# Designing a nanobody against cytochrome c6

Target, bacterial cytochrome c6: MNRMIRIGVAATLALSASVAMAQAGADTYKSKCAMCHGADGLAQTGAGKAMKVPSVKDFKPGDDLIAITTDGKGKMPSYKGKLTDPQIKEVVSYLKSLGK

Starting nanobody, numbered sequentially along the chain: QVQLQESGGGSVQAGGSLTLSCAASGYTGNMRLMGWFRQAPGKENEGVAAILIFLNYITYADSVKGRFTISRDNAKDTVYLRMNSLKPEDTAIYYCASIRNDEEDGRVKEYWGQGTQVTVSS

A model of the two together, with the target as the first chain:
């Protein structure tokens, strides 16, 4: 009884936390990144194409997306001070999921 | 929805100046980007200058840096493009664009003006 209750509660909390973190990354991406990167990460918005934003499918495996998002690179602005470090990690994780 | 109206285009000799304006009307909530884009005959549309409103960040095409200045009047939902030291290569139709996210479905919504012609003669 207690072991089954503990397992059920722990699994529920773990699933709830994972869903909340994935949803937070998706929400941040939609509101702050998708205008240029596109909802699908393919950068096919009018602005994405005109500003020559790379598709998520063209990212190199060695690129440090967290550092690029934090510090900026070229025309990609810095999000330092606009998003927290956990928020940047969440949105980069979400963006990587769009490339698969 | 959002309606955009450009003005300030025209003809000018090389070395001259023009200021374009773009007034936004209708629902302007959640506007994330306002900017200027241009299309010369036979060329693809290119970004000229943009304000990423959430970040208060301004970006320019390399070809216009130091010559063009974008600014925004928050109270009037108007964006301007001050163009100095104009060159014949700047000849194009200039479009204002505004980009927001739909709060209900999160989709990117893009609004484009009808364009204003800028002609720079030698």
């Amino acid at each position: 009884m207690n072991r089954m209750i503990r397992i059920g509660v722990a699994a529920t909390l773990a699933l709830s936390a994972s869903v909340a973190m994935a949803q937070a990354g998706a929400d941040t991406y939609k509101s702050k990144c998708a205008m240029c990167h596109g909802a699908d990460g393919l950068a096919q918005t009018g602005a994405g194409k005109a500003m020559k934003v790379p598709s998520v499918k063209d990212f190199k495996p060695g690129d440090d997306l967290i550092a690029i998002t934090t510090d900026g690179k070229g025309k990609m602005p810095s999000y330092k001070g606009k998003l927290t470090d956990p928020q940047i990690k969440e949105v980069v994780s979400y963006l990587k999921s769009l490339g698969k | 929805q959002v309606q955009l109206q450009e003005s300030g285009g025209g003809s000018v000799q090389a070395g001259g100046s023009l200021t374009l304006s773009c007034a936004a009307s209708g629902y302007t909530g959640n506007m994330r980007l306002m900017g200027w884009f241009r299309q010369a005959p036979g060329k693809e549309n290119e970004g000229v200058a943009a304000i990423l409103i959430f970040l208060n960040y301004i970006t320019y095409a390399d070809s216009v840096k130091g010559r063009f200045t974008i600014s925004r009047d928050n109270a009037k939902d108007t964006v301007y493009l001050r163009m100095n030291s104009l060159k014949p290569e700047d000849t194009a139709i200039y479009y204002c664009a505004s980009i927001r996210n739909d709060e209900e479905d999160g989709r990117v919504k893009e609004y484009w003006g009808q364009g204003t012609q800028v002609t720079v003669s030698s």

All structures and binding effects here were computed, and however plausible, none was measured.

## CDR2 and the CDR3 loop

The first design combined Phe54Tyr, Tyr57His and Gly106Tyr, and predicted binding held steady. In CDR2, Phe54 had packed against target Lys32 and Lys82; tyrosine traded Lys82 for Met35 and added hydrogen bonds to Tyr79 and the Lys32 backbone. His57 kept the contact with target Pro77, while Tyr106 in CDR3 rested on target Lys30, which glycine had only grazed. The new contacts brought no net benefit, and the starting sequence remained the current lead.

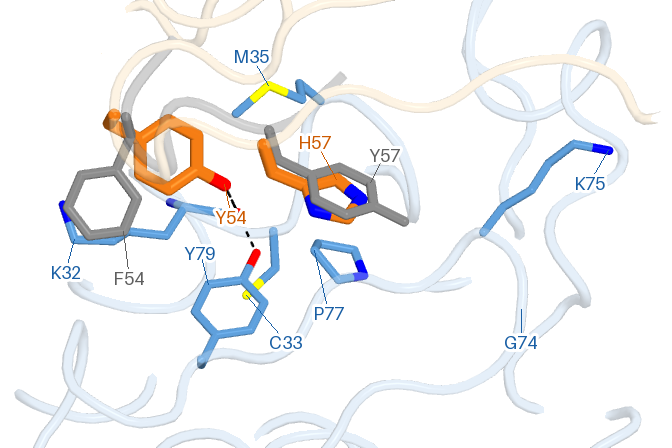
Phe54Tyr and Tyr57His near target Lys32, Met35, Pro77 and Tyr79, with old side chains gray, new ones orange and target residues blue. Throughout, dashed lines are the polar contacts of just the one model drawn; the text goes by what most predictions agree on, which may be fewer bonds.

Compared with the current lead, Gly106Trp was predicted to bind about equally well. The indole reached target Lys30 and Tyr94, but binder Arg32 lost its hydrogen bond to the target Ser31 backbone. Gain and loss may have cancelled, and the mutation was not kept.

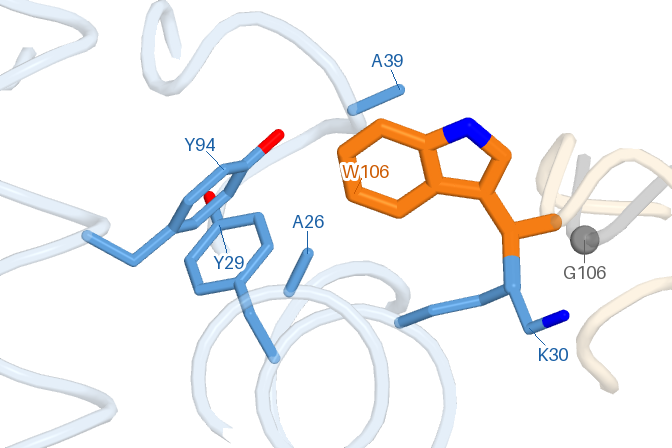
Gly106Trp with target Lys30 and Tyr94.

## The target's Pro77 and Gly46 patches

For Leu55Tyr with Glu110Val, computed affinity declined steeply. Leu55 had lain against target Pro77, Tyr79 and Lys82, while Glu110 in CDR3 had touched target Thr45 and hydrogen-bonded to the backbone of Gly46 and Ala47. Valine's side chain cannot make such bonds, and tyrosine may have crowded its site, but no reliable pose emerged to test either idea.

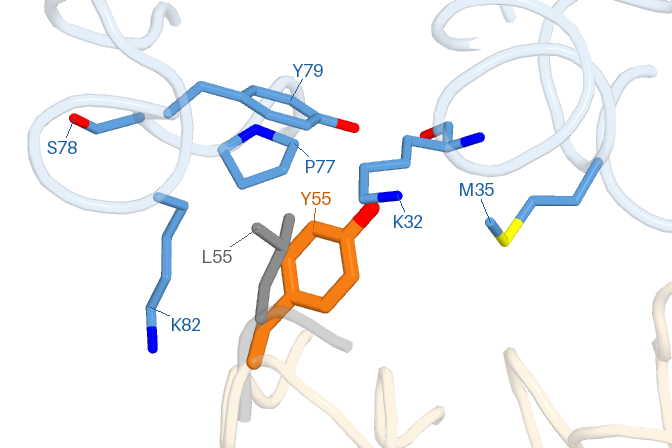
Leu55Tyr, laid onto the earlier design's pose, near target Pro77, Tyr79 and Lys82.

Leu55Gln, Tyr57Gly, Asn101Gln and Glu110Trp together seemed, in the model, to diminish affinity greatly. Again the complex could not be placed with confidence. The mutations altered two residues lying on target Pro77, the Glu110 site, and an asparagine that had hydrogen-bonded to the target Lys30 backbone, so no single cause stood out. Both this design and the previous one were dropped.

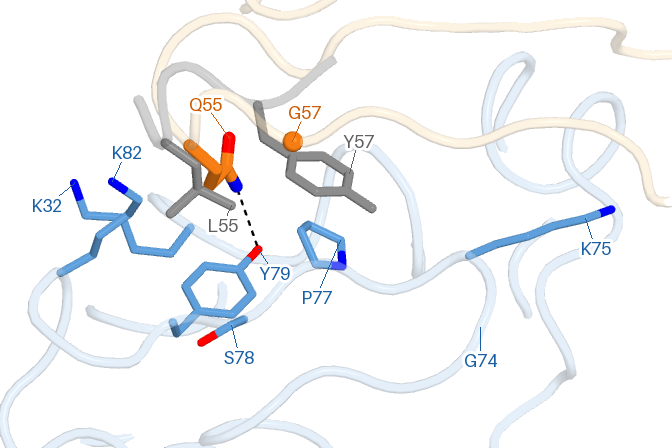
Leu55Gln and Tyr57Gly near target Pro77, Ser78, Tyr79 and Lys82.

The modeled complex suggested that Leu52Phe tightened binding. Both side chains met target Pro77 from CDR2, but a flat aromatic face often suits a proline ring. Around it, binder Phe37 gained target Met51, Phe54 gained Met35 and Tyr57 gained Ser78, although binder Ile99 left Ala47. The larger residue probably helped the whole surface settle, and this design became the current lead.

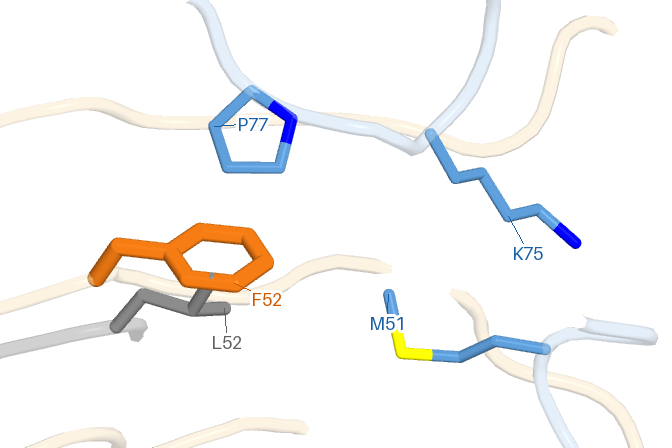
Leu52Phe with target Met51, Lys75 and Pro77.

## The helix from Lys30 to Met35

With Met31Ile, Asn101Val, Gly106Trp and Val108Ile, the predicted grip was tighter than before. Trp106 lay on target Lys30 and Ser31, and Ile108 covered target Ala34 and Met35 as valine had, with a little more nonpolar surface. Binder Arg32 gained a hydrogen bond to the target Ser31 side chain. Ile31 made no lasting contact, and Val101, like the asparagine in the current lead, only skimmed the helix. Gly106Trp alone had been neutral earlier, so credit belonged to the set, and all four were carried forward.

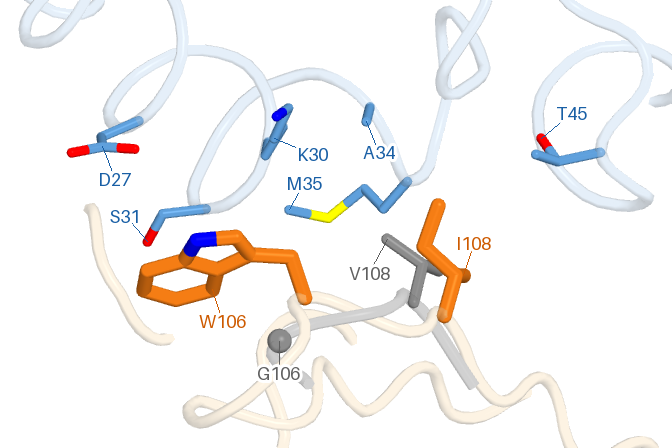
Val108Ile and Gly106Trp beside target Lys30, Ser31, Ala34 and Met35.

The verdict on Arg100Phe was that predicted binding worsened. Neither residue at this CDR3 position held a contact with the target. Elsewhere, binder Phe52 gained target Met51 as Phe37 lost it, binder Thr59 left target Lys75, and Arg32 lost its new bond to target Ser31. The effect was presumably indirect, perhaps through loop shape, and the arginine stayed.

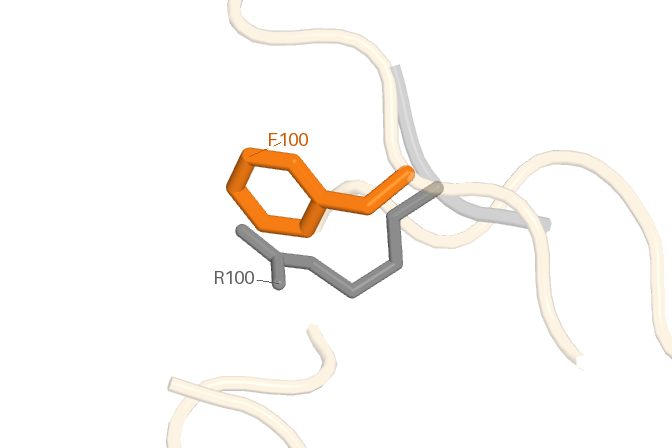
Arg100Phe, with no target residue close enough to draw.

Against the current lead, a design with Leu33Met, Tyr57Gly and Ile108Lys was predicted to bind far worse. Gly57 gave up target Pro77 and Ser78, and Lys108 no longer held target Ala34 or Met35. In CDR1, Met33 merely brushed target Met35, and the bond from Arg32 to the target Ser31 side chain disappeared. Packing had suffered on two patches at once, and the design was discarded.

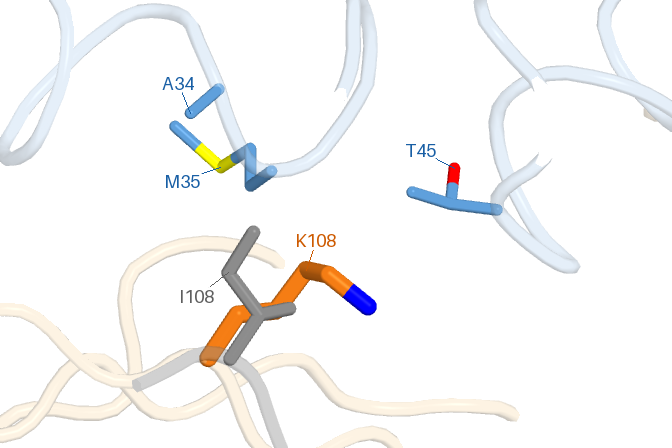
Ile108Lys near target Ala34, Met35 and Thr45.

Ile108Lys by itself brought a large decline in computed affinity. The lysine reached target Met35 but not Ala34, and the same Arg32 bond was lost. A flexible, charged side chain was probably a poor cover for a nonpolar spot that valine and isoleucine had both fitted. This mutation could have accounted for much of the previous loss, and it was rejected.

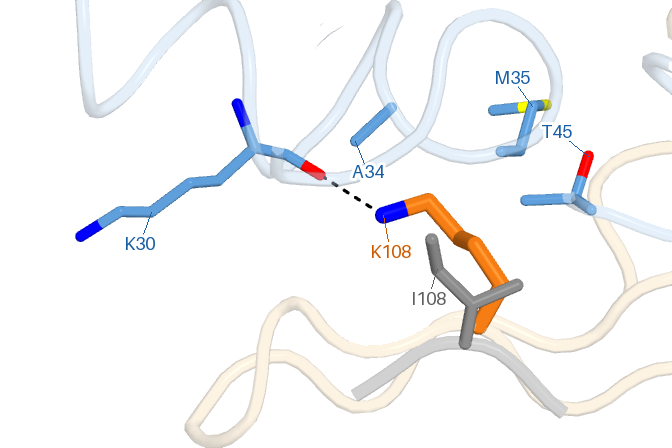
Ile108Lys beside target Lys30, Ala34, Met35 and Thr45.

Leu33Ile seemed to diminish the predicted affinity. Leucine had only grazed target Met35 and Met51, whereas isoleucine packed against Met35, as binder Val101 now did too. Yet Arg32, next door, again lost its bond to the target Ser31 side chain. Branching close to the backbone may have nudged CDR1, and leucine was retained.

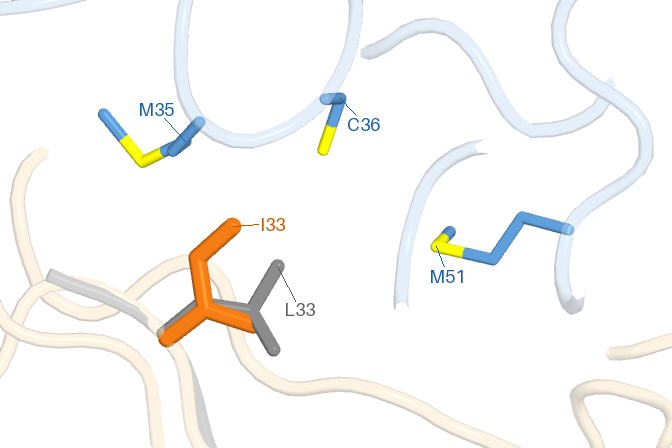
Leu33Ile with target Met35, Cys36 and Met51.

## The Lys75 and Gly46 sites, and the periphery

Modeling suggested that Phe52Tyr, Thr59His and Glu110Gln loosened binding greatly. No trustworthy pose was found. Previously, Phe52 had met target Pro77, Thr59 had met Lys75 and Pro77, and Glu110 had bonded to the target backbone at Gly46 and Ala47. A carboxylate is well suited to backbone NH groups, which might explain why even glutamine fared badly, but the two other mutations clouded that inference. The current lead stood.

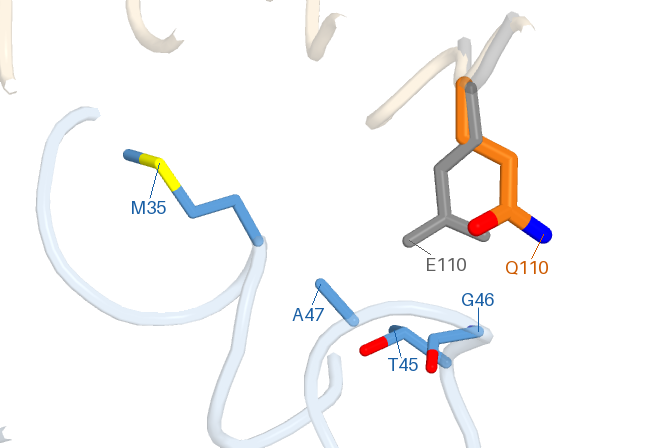
Glu110Gln, laid onto the earlier design's pose, near target Thr45, Gly46 and Ala47.

The variant with Thr28Gln and Lys109Leu had a tighter predicted grip than before. Neither position, in CDR1 and CDR3 respectively, made a persistent target contact before or after, so the contacts did not explain the gain. Both mutations were kept.

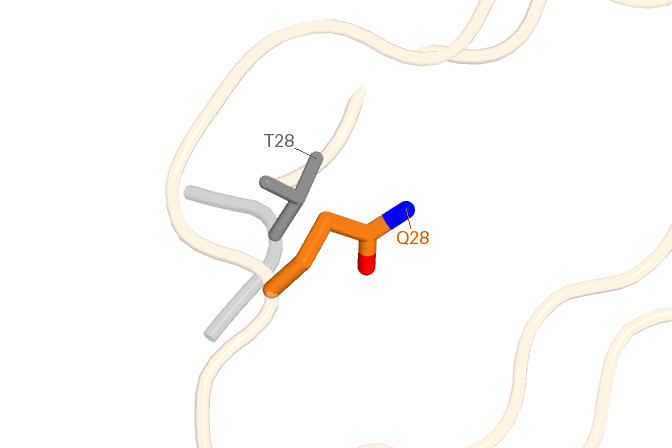
Thr28Gln, with no target residue close enough to draw.

With Arg100Phe and Glu103Leu, the computed verdict was weaker binding. Leu103 in CDR3 packed against target Ser31, which glutamate had scarcely reached, while Phe100 stayed clear of the target. Arg100Phe had already been unfavorable alone and was the likelier cause. The pair was set aside.

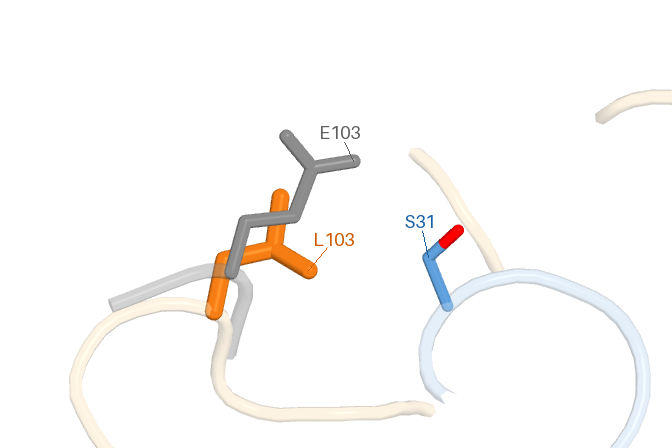
Glu103Leu beside target Ser31.

## The Lys82 and Met35 contacts

A design carrying Leu55Pro, Asn56Asp and Glu103Leu was predicted to bind better than the current lead. Pro55 kept leucine's contacts with target Pro77, Tyr79 and Lys82, and its backbone added a hydrogen bond to Lys82. Binder Phe54 shifted from target Met35 to Lys82 and Leu83, while Leu33 settled onto Met35. Asp56 and Leu103 only grazed target Lys82 and Ser31, respectively. Proline may have steadied CDR2, and aspartate may have complemented the lysine's charge, but neither was tested alone. All three were carried forward.

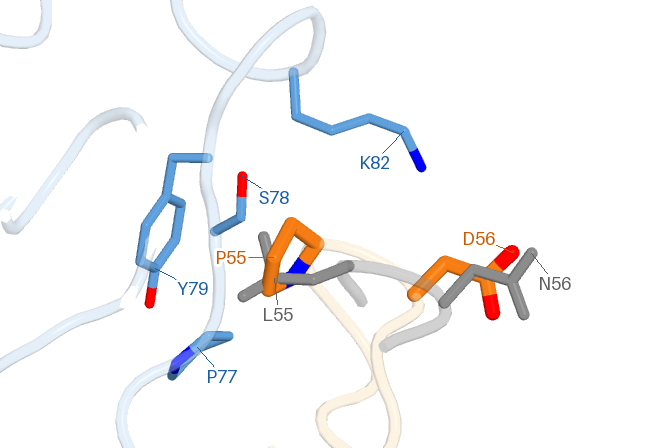
Leu55Pro and Asn56Asp near target Pro77, Tyr79 and Lys82.

For Leu33Ile with Arg100Phe, predicted affinity declined, as it had for each separately. Ile33 touched target Met35 just as leucine did, and Phe100 made no stable contact. Meanwhile binder Arg32 lost its bond to the target Ser31 side chain, Phe52 left target Met35, and Trp106 left target Asp27. Neither mutation was kept.

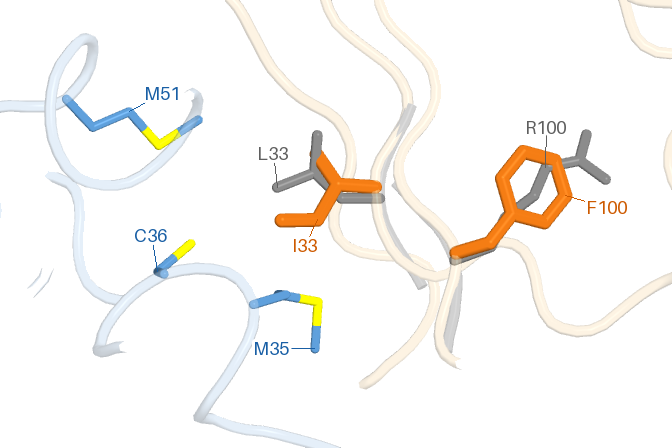
Leu33Ile and Arg100Phe, with target Met35, Cys36 and Met51.

Gly29Ser, Pro55Leu and Arg100Phe together seemed to leave computed affinity about intact. Ser29 and Phe100 stayed off the target, and Leu55 kept proline's packing without the backbone bond to target Lys82. Binder Arg32 lost its hold on target Ser31 and Met35. Perhaps in compensation, Asp56 formed a salt bridge with target Lys82, binder Ile31 met target Lys32, and Phe54 regained target Met35. The current lead was unchanged.

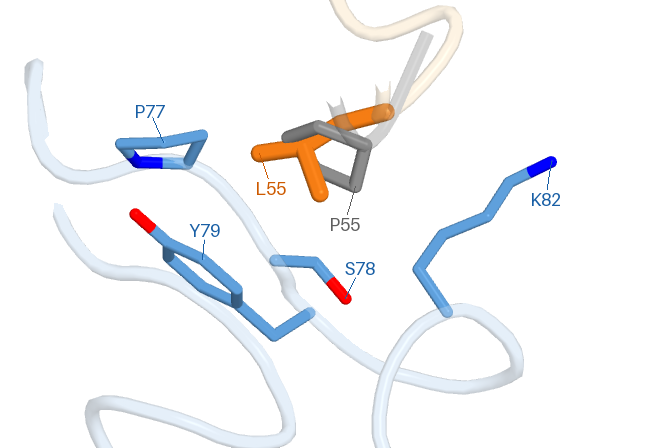
Pro55Leu beside target Pro77, Tyr79 and Lys82.

## The interface as a whole

The best design was the one that introduced Leu55Pro, Asn56Asp and Glu103Leu. It also carried Thr28Gln, Met31Ile, Leu52Phe, Asn101Val, Gly106Trp, Val108Ile and Lys109Leu. It was predicted to bind far better than the starting nanobody, with a confidently modeled interface.

Its sequence: QVQLQESGGGSVQAGGSLTLSCAASGYQGNIRLMGWFRQAPGKENEGVAAIFIFPDYITYADSVKGRFTISRDNAKDTVYLRMNSLKPEDTAIYYCASIRVDLEDWRILEYWGQGTQVTVSS

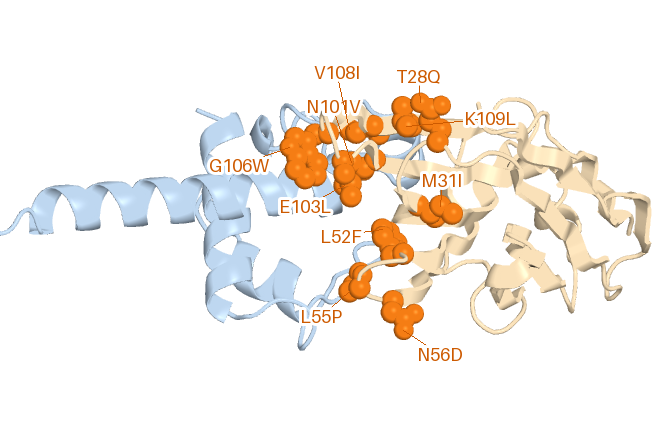
The final complex, with the target pale blue, the binder pale orange and side chains that differ from the start as orange spheres.

The predictions favored nonpolar cover for target Ala34, Met35, Met51 and Pro77. The clearest evidence was for an aromatic phenylalanine at binder position 52 and a branched, uncharged residue such as isoleucine at 108. Phe54, proline or leucine at 55, and Tyr57 covered the stretch from target Pro77 to Leu83. Trp106 lay along the target's Lys30 helix, and framework Phe37 and Trp112 met target Ala50 and Gly46, respectively.

The favored design also held polar anchors: binder Arg32 to target Ser31, Glu110 to the target backbone at Gly46 and Ala47, Gly47 to the target Ala50 backbone, and Glu44 to target Lys52.

The predictions argued against lysine at binder position 108, isoleucine at 33 and, in most combinations, phenylalanine at 100. Every design that replaced Glu110 or put glycine at 57 fared far worse, though always alongside other mutations. Added contacts alone did not ensure tighter predicted binding, so the safer course was to improve packing while preserving the hydrogen bonds around it.